The target is a D-alanyl-D-alanine dipeptidase from Alphaproteobacteria, an enzyme that cuts the dipeptide D-alanyl-D-alanine; the chain used here may be one domain of it: MIKKKLVKVTNKNIDIDIDLKYSTNDNFTKKKIYCRNELYLNPIAFEHLHIAVELAKKLGYRIKIFDGFRPVQSQRKLWDFLPNPNFIVPPKKGSPHSRGAAVDLTLIDKNGRELDMGTGFDEFSSLSYHSSKYISKKAFENRILLLGLMTSAGWDFFRNEWWHYQLFNSKNFPLLGDEDIDQPLTIY
The binder is a 65-residue minibinder, and it begins as: MKKDLTPTQQILLMSNESHHRMKKHLRKKFKNFKDPEGKKIFKEALEIIDDYFFLFYKFLEEKEK

Computed backbone of the complex, before any changes:
Amino acid sequence: MIKKKLVKVTNKNIDIDIDLKYSTNDNFTKKKIYCRNELYLNPIAFEHLHIAVELAKKLGYRIKIFDGFRPVQSQRKLWDFLPNPNFIVPPKKGSPHSRGAAVDLTLIDKNGRELDMGTGFDEFSSLSYHSSKYISKKAFENRILLLGLMTSAGWDFFRNEWWHYQLFNSKNFPLLGDEDIDQPLTIY
Amino acid sequence: MKKDLTPTQQILLMSNESHHRMKKHLRKKFKNFKDPEGKKIFKEALEIIDDYFFLFYKFLEEKEK
């Protein structure tokens, strides 16, 4: 009916793998932040993700999503755990993830394996920068492949995080929270 | 005509269009920065984007072979 803000992304509407790291202990906080592995995006981000998935498929790759919509409540928990603006967007500025306008992702090859990207998701270090010269040649090539596919699909990249892509002009979208989805995602 | 292109060639055309749009977007943001350090960083970003798109184009060429 009224779906003005967020679209739930499922394997039924986009052919992707969904592995929300904040719904697991496998993240920098070592704690679950989301109570469910449910991906949401704003409608524009949904359309551009669909394009990216189709481009990747043409080259024989799949996309795996590590994060998408992050309720402002979850963003506040991340900031409280690590209050460092070099790594976590301060609550006052608002994260593009909390606008449903960003994805953290990687590529999966034809054998079902994640491509070697040199560092892991949310590994906050200079090795995760697109400009890093201290990762393997193979990891660098894989990052370029991801960057080329995502930018071709209309995404902007973030220089310090090889996994992060966001819509241009993401601040044009409102900050959203748990109240904007049917059931709260944030664990309290 | 586009139906005669390989999947890789189709991606190259889309990438070229996106490359142009991305550079235009960055130039608009650069116009509003007054800080010399910020201007330097944005100019370097434009050059890096050209380099990254060039490397992606080379990757697509190698994949055709």
């Amino acid at each position: 009916m009224i779906k003005k803000k967020l679209v739930k992304v499922t394997n039924k509407n986009i052919d992707i793998d969904i592995d929300l790291k904040y719904s697991t202990n496998d993240n920098f906080t070592k704690k679950k932040i989301y109570c469910r592995n449910e991906l949401y995006l704003n409608p524009i981000a949904f359309e551009h993700l669909h394009i990216a998935v189709e481009l990747a498929k043409k080259l024989g790759y799949r996309i795996k999503i590590f994060d998408g919509f992050r309720p402002v409540q979850s963003q506040r928990k991340l900031w409280d755990f690590l209050p460092n603006p070099n790594f976590i967007v301060p609550p006052k500025k608002g994260s593009p993830h909390s606008r449903g306008a960003a994805v953290d992702l990687t590529l999966i090859d034809k054998n079902g394996r994640e491509l070697d990207m040199g560092t892991g998701f949310d590994e906050f270090s200079s090795l995760s920068y697109h400009s890093s010269k201290y990762i393997s040649k193979k990891a660098f090539e894989n990052r370029i492949l991801l960057l080329g596919l995502m930018t071709s699909a209309g995404w902007d990249f973030f220089r310090n995080e090889w996994w992060h892509y966001q819509l241009f002009n993401s601040k044009n979208f409102p900050l959203l929270g748990d109240e904007d989805i049917d059931q709260p995602l944030t664990i309290y | 005509m586009k139906k005669d292109l390989t999947p890789t060639q189709q991606i190259l055309l889309m990438s070229n269009e996106s490359h142009h749009r991305m550079k235009k977007h960055l130039r608009k943001k650069f116009k509003n920065f007054k800080d010399p350090e910020g201007k330097k960083i944005f100019k370097e970003a434009l050059e890096i984007i050209d380099d990254y798109f060039f490397l992606f184009y080379k990757f697509l060429e190698e994949k055709e072979k």

Everything below, poses and verdicts alike, comes from a structure model and its own scoring of the interface; nothing has been measured at the bench. The patch of target under study is mostly greasy helix surface, with I51, L55 and L59 on one side and F140, I144, L145, L147 and L149 on the other. Around it lie polar and charged features: K58, the loop residues H130, S131 and R159, and D156 and F157 on a strand. F168 sits in a loop nearby. The binder's working surface is two helices, the first carrying the positions up to K29 discussed here and the second those from I41 onward. The starting design does not sit anywhere the model can commit to, so its individual contacts can't be read with any trust.

The first step changes three residues together, S15L/F53M/F56L. S15 is on the first helix, F53 and F56 on the second, and none has a dependable contact to describe beforehand. Predicted binding is reduced, and the starting design stays the running best. The model still can't place the binder, so the contacts offer no explanation, and the three changes can't be told apart.

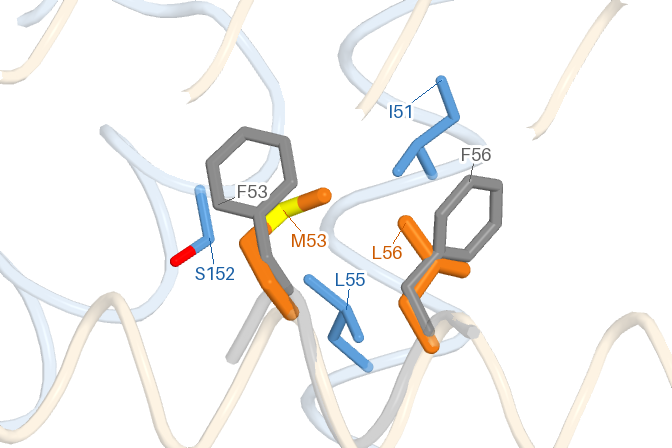
S15L/F53M/F56L: F56L and F53M, old side chains in gray and new ones in orange, with target residues I51, L55 and S152 in blue. Only one of the repeated predictions is pictured each time, with dashes for its possible hydrogen bonds; some don't hold up in repeat predictions, and the text doesn't count them.

Next comes Y52M alone, on the second helix. What Y52 touches is as uncertain as the rest of the starting pose. The modelled interface improves by a large margin, and Y52M becomes the running best. The binder now has a readable pose, with M52 lying against target I144 and L147. A plausible reason is that a flexible, nonpolar methionine suits this greasy surface better than a tyrosine, which brings a hydroxyl with it.

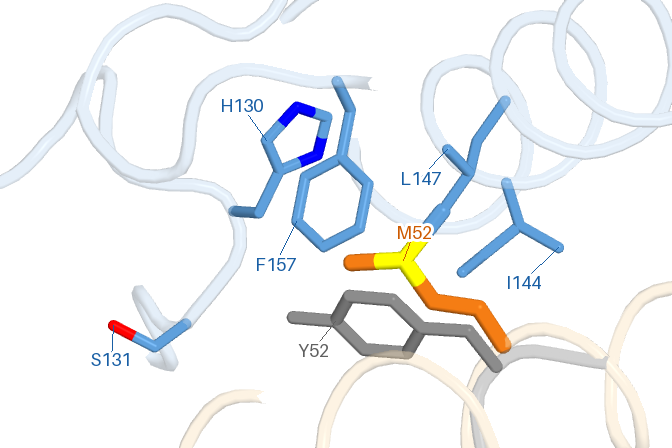
Y52M, with target residues H130, S131, I144, L147 and F157.

The following step is H25Y. H25 is on the first helix, where its ring rests on target F168. Predicted binding is reduced, and the change is dropped. Y25 still rests on F168, so the direct contact survives; what disappears is the packing of binder F56 against target L145, some way off. Whether that loss drives the result is unclear.

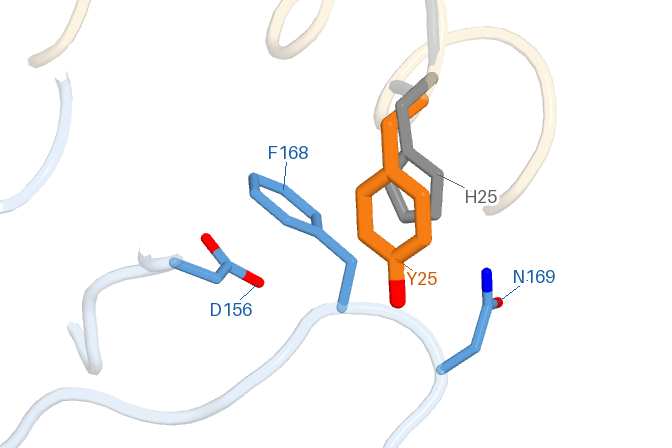
H25Y, with target residues D156, F168 and N169.

S18G is tried next. S18 is on the first helix, and its side chain hydrogen-bonds to the backbone of target T151. The modelled interface deteriorates, and S18 is kept. G18 has only a slight brush with T151. Binder R21 picks up a hydrogen bond to that same backbone and also reaches F168, while M14 gains S152, but binder E44 loses its salt bridge with target R159 and F56 lets go of L149. The likely reason is simple: glycine has no side chain with which to make the serine's hydrogen bond.

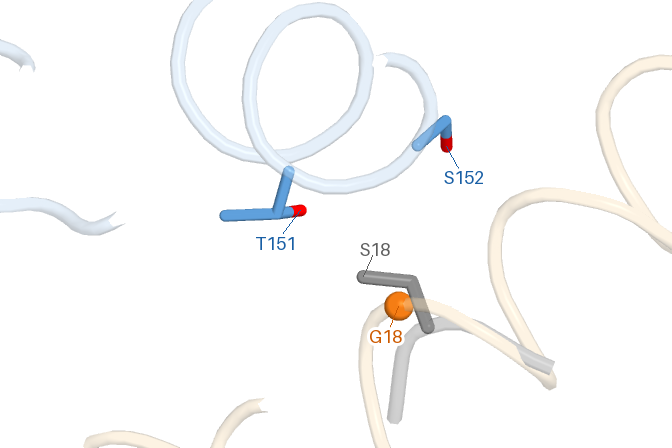
S18G, with target residues T151 and S152.

Another triple follows, S15A/I49L/L55A. S15 has only a light touch on target S152, I49 packs against the strand residue F157, and L55 is set between F140 and I144. Predicted binding is reduced, and the running best is unchanged. A15 makes a hydrogen bond to S152 through its own backbone, and L49 keeps F157, but A55 holds only I144. Elsewhere, F53 gains T151, while E44 loses its salt bridge with R159, I48 loses F157 and F56 loses L149. The smaller alanine at 55 probably fills less of the greasy pocket, though the step doesn't isolate it.

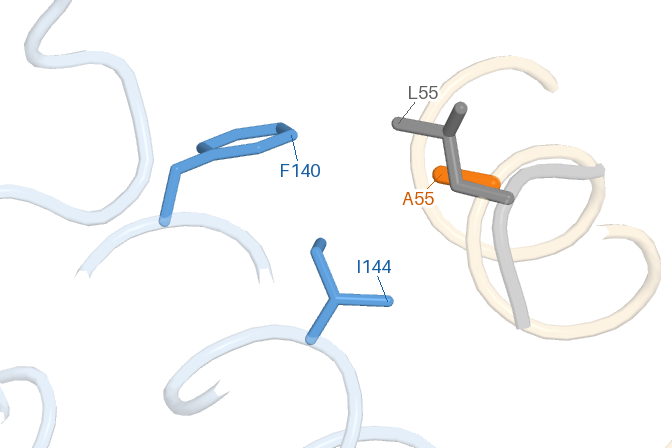
S15A/I49L/L55A: L55A, with target residues F140 and I144.

The next combination is M14L/R21N/F56S. M14 packs on target L55, R21 only grazes T151 and G154, and F56 is buried against L145, G148 and L149. Predicted binding is reduced severely, and none of the three is kept. The model no longer finds a pose it trusts, so there are no new contacts to compare. Replacing a large aromatic with a small polar serine at 56 is a reasonable suspect, but the other two changes may share the blame.

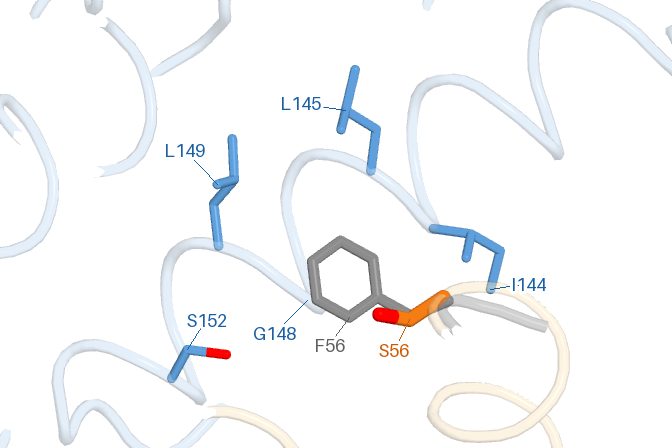
M14L/R21N/F56S: F56S, with target residues I144, L145, G148, L149 and S152.

I48V is a small change on its own. I48, on the second helix, packs against target F157. The modelled interface deteriorates sharply, and isoleucine stays. V48 has lost F157 and makes only a faint contact with S131, and the salt bridge between binder E44 and target R159 goes too. Valine is shorter by one carbon, which may be enough to leave the phenylalanine uncovered.

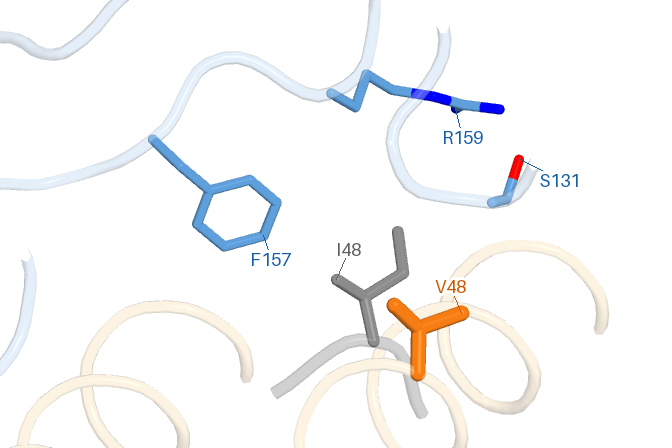
I48V, with target residues S131, F157 and R159.

A45K comes next, one turn earlier on the same helix. A45 has no lasting contact with the target. Predicted binding is improved, and A45K joins Y52M in the running best. K45 forms a salt bridge with target D156, hydrogen-bonds through its side chain to the backbone of F157, and lies along F157 as well; F53 also gains T151. The inference is that a positive charge placed beside an acidic residue puts an idle position to work.

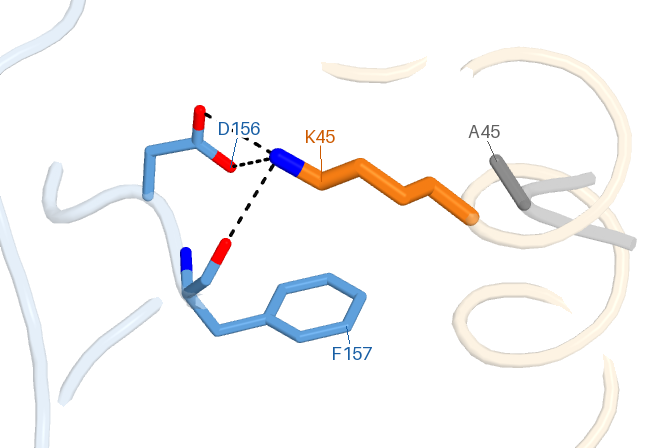
A45K, with target residues D156 and F157.

Then K29L/F56L/L60W are changed at once. K29 has no steady partner on the target, F56 sits on L145, G148 and L149, and L60 packs on target L59. Predicted binding is far lower, and the running best stands. The pose is again one the model doesn't trust. Leucine at 56 is still greasy but lacks an aromatic ring, which could matter; the step can't separate that from the other two changes.

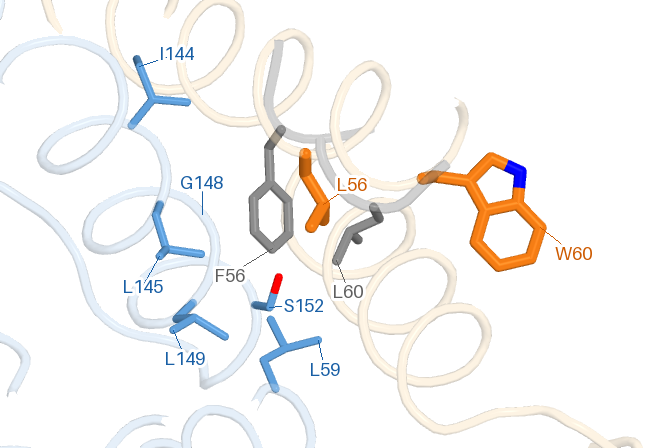
K29L/F56L/L60W: F56L and L60W, with target residues L59, I144, L145, G148, L149 and S152.

The next step is K45R/L55M/F56Q. K45 holds D156 and F157 as just described, L55 lies between F140 and I144, and F56 covers L145, G148 and L149. The modelled interface deteriorates badly, and all three old residues are retained. No reliable placement remains. Arginine keeps the positive charge at 45, so the loss of charge isn't the explanation; a polar glutamine facing a nonpolar surface at 56 is one candidate, unproven here.

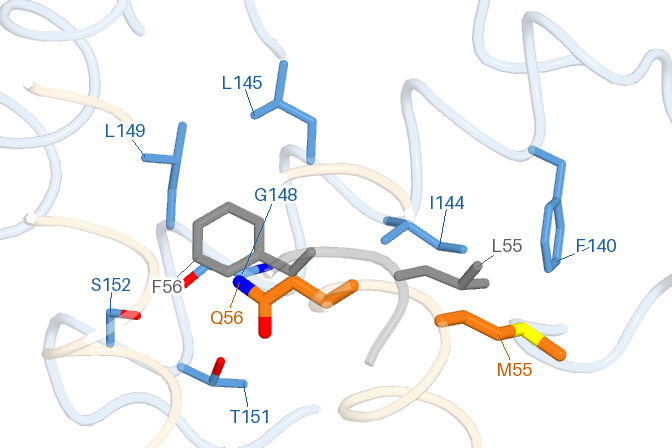
K45R/L55M/F56Q: F56Q and L55M, with target residues F140, I144, L145, G148, L149, T151 and S152.

S15A returns in a new trio, S15A/M22L/K45A. S15 still barely meets S152, M22 packs among T151, F157 and F168, and K45 has its contacts with D156 and F157. Predicted binding is heavily reduced, and the trio is rejected. A15 again makes its backbone hydrogen bond to S152, and L22 keeps all three of M22's neighbors. S18 and R21 both gain contacts with T151, but A45 touches nothing steadily, and contacts from I48 to H130, F53 to T151 and F56 to L149 are gone. Losing the lysine's charge is the likeliest contributor, since adding it alone helped, but the share due to the others is unknown.

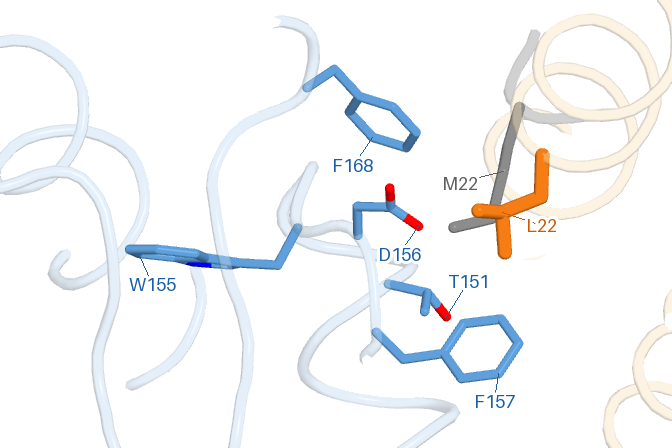
S15A/M22L/K45A: M22L, with target residues T151, W155, D156, F157 and F168.

Q10K moves to the start of the first helix, where binder Q10 hydrogen-bonds to target K58. Predicted binding is reduced, and glutamine stays. K10 has no lasting contact, and F53 loses T151. Two positively charged lysines would be expected to repel each other, whereas the neutral glutamine can share a hydrogen bond.

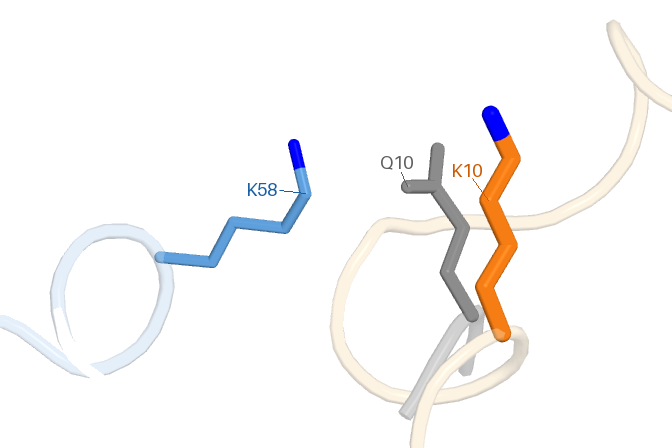
Q10K, with target residue K58.

M14A follows on the same helix, with M14 packing on target L55. Predicted binding is essentially unchanged, and the running best keeps its methionine. A14 gives up L55 for a marginal contact with S152, and F53 again loses T151. The methionine's contact seems to count for little in the model, even though it is a real loss of greasy surface.

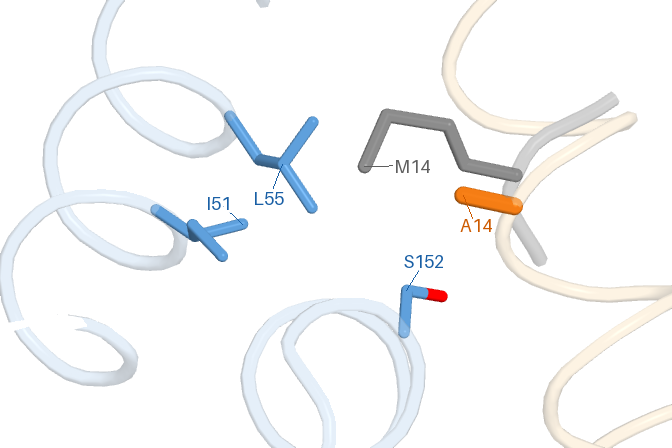
M14A, with target residues I51, L55 and S152.

H25Y is now tried again, this time with K45 in place. H25 rests on F168 as before. Predicted binding is improved, and Y25 is carried forward with M52 and K45. The new ring also rests on F168, and F53 loses T151. The direct contact is the same as in the earlier attempt, so the contacts don't explain why the verdict has flipped; the changed background is the only visible difference.

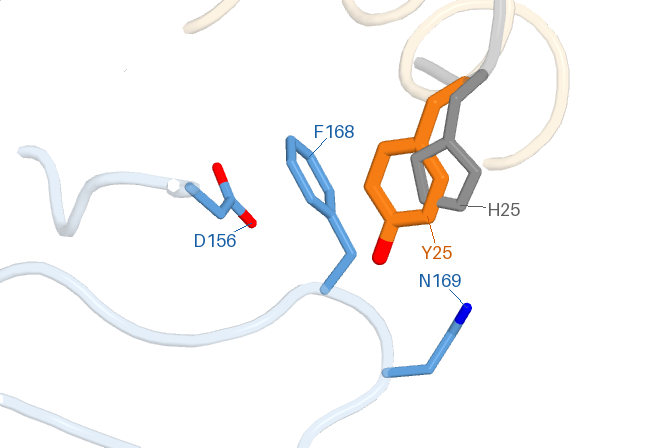
H25Y in the later background, with target residues D156, F168 and N169.

Next is F56W/F59Y/L60Q, at the far end of the second helix. F56 covers L145, G148 and L149, F59 packs on L145, and L60 on target L59. The modelled interface deteriorates by a wide margin, and the three are discarded. W56 keeps every old contact and adds L59, but Y59 leaves L145 for E141 and I144, and Q60 only skims L59 and L145. S18 gains a hydrogen bond to the backbone of S152, while P7 loses K58. Putting polar groups at 59 and 60, against a greasy surface, probably hurts, though the tryptophan can't be cleared.

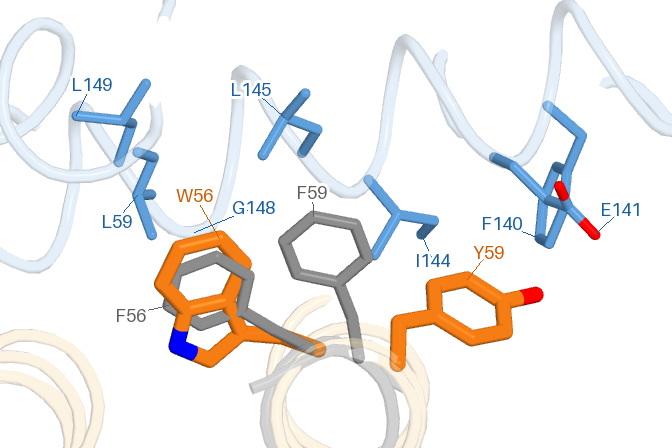
F56W/F59Y/L60Q: F56W and F59Y, with target residues L59, F140, E141, I144, L145, G148 and L149.

K63R sits near the end of that helix, where the side chain of K63 hydrogen-bonds to the backbone of target L59. Predicted binding is about the same, and lysine stays. R63 keeps the hydrogen bond and also packs on L59. Both side chains are long and positively charged, so a near tie is unsurprising.

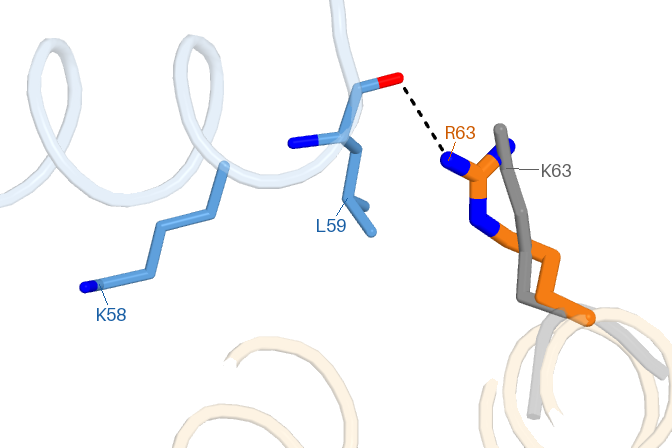
K63R, with target residues K58 and L59.

The next trio is S15A/I41N/F53M. S15 lightly touches S152, I41 packs on target R159, and F53 has no steady contact. Predicted binding is improved, and all three changes enter the running best. N41 still packs on R159 and now hydrogen-bonds to it, M53 reaches L147 and T151, and A15 touches S152 as lightly as the serine did. S18 also gains T151 and a hydrogen bond to the backbone of S152, and I48 gains R159, while M22 loses T151 and M52 loses G148. A polar asparagine suits a charged arginine, but the gain belongs to the trio.

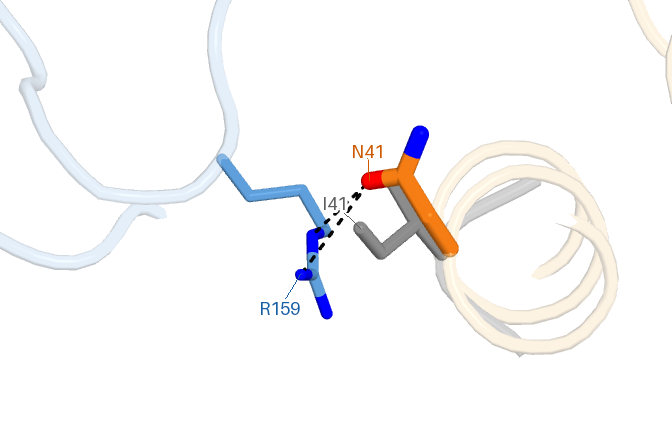
S15A/I41N/F53M: I41N, with target residue R159.

That was the last step, and this design, carrying S15A, H25Y, I41N, A45K, Y52M and F53M, is the overall best, with predicted binding far above the start and a pose the model trusts: MKKDLTPTQQILLMANESHHRMKKYLRKKFKNFKDPEGKKNFKEKLEIIDDMMFLFYKFLEEKEK

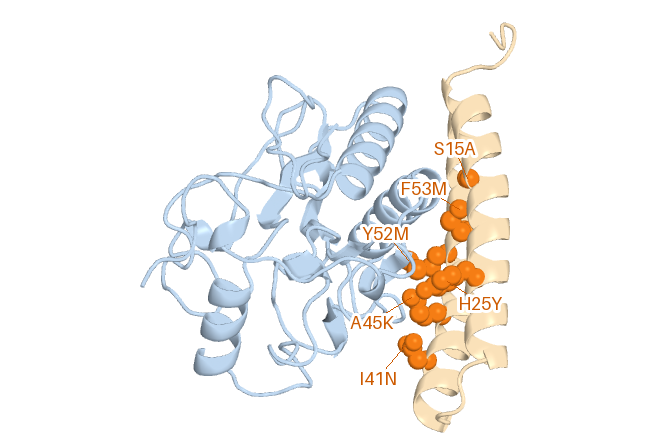
The whole final complex, target in pale blue and binder in pale orange, with the side chains that differ from the start as orange spheres.

What this target wants, as far as the predictions go, is a greasy second helix with a few well-placed polar contacts at its edges. Across the helix surface around I144, L145 and L147, they favor nonpolar side chains: methionine at 52, clearly, and leucine at 55, with less certainty. They favor phenylalanine at 56, since leucine, serine, glutamine and tryptophan all appear in losing steps, though always with other changes. Phenylalanine at 59 and leucine at 60 are also best left alone, on similarly bundled evidence. Isoleucine at 48 is a firmer call, because trimming it by one carbon costs a great deal on its own.

At the edges, the predictions favor lysine at 45, to meet D156 and F157, and a polar side chain at 41 beside R159, the latter only as part of a winning trio. On the first helix they favor serine at 18 for its hydrogen bond to the target's backbone, and a neutral glutamine at 10, not a positive charge facing K58. Tyrosine at 25 helps only in the later background, so it is worth retesting whenever its surroundings change. Positions 14 and 63 tolerate the single changes tried, alanine and arginine, and offer room for other needs. The things to avoid are polar groups against the greasy helices, shortened side chains over F157, and added positive charge near K58.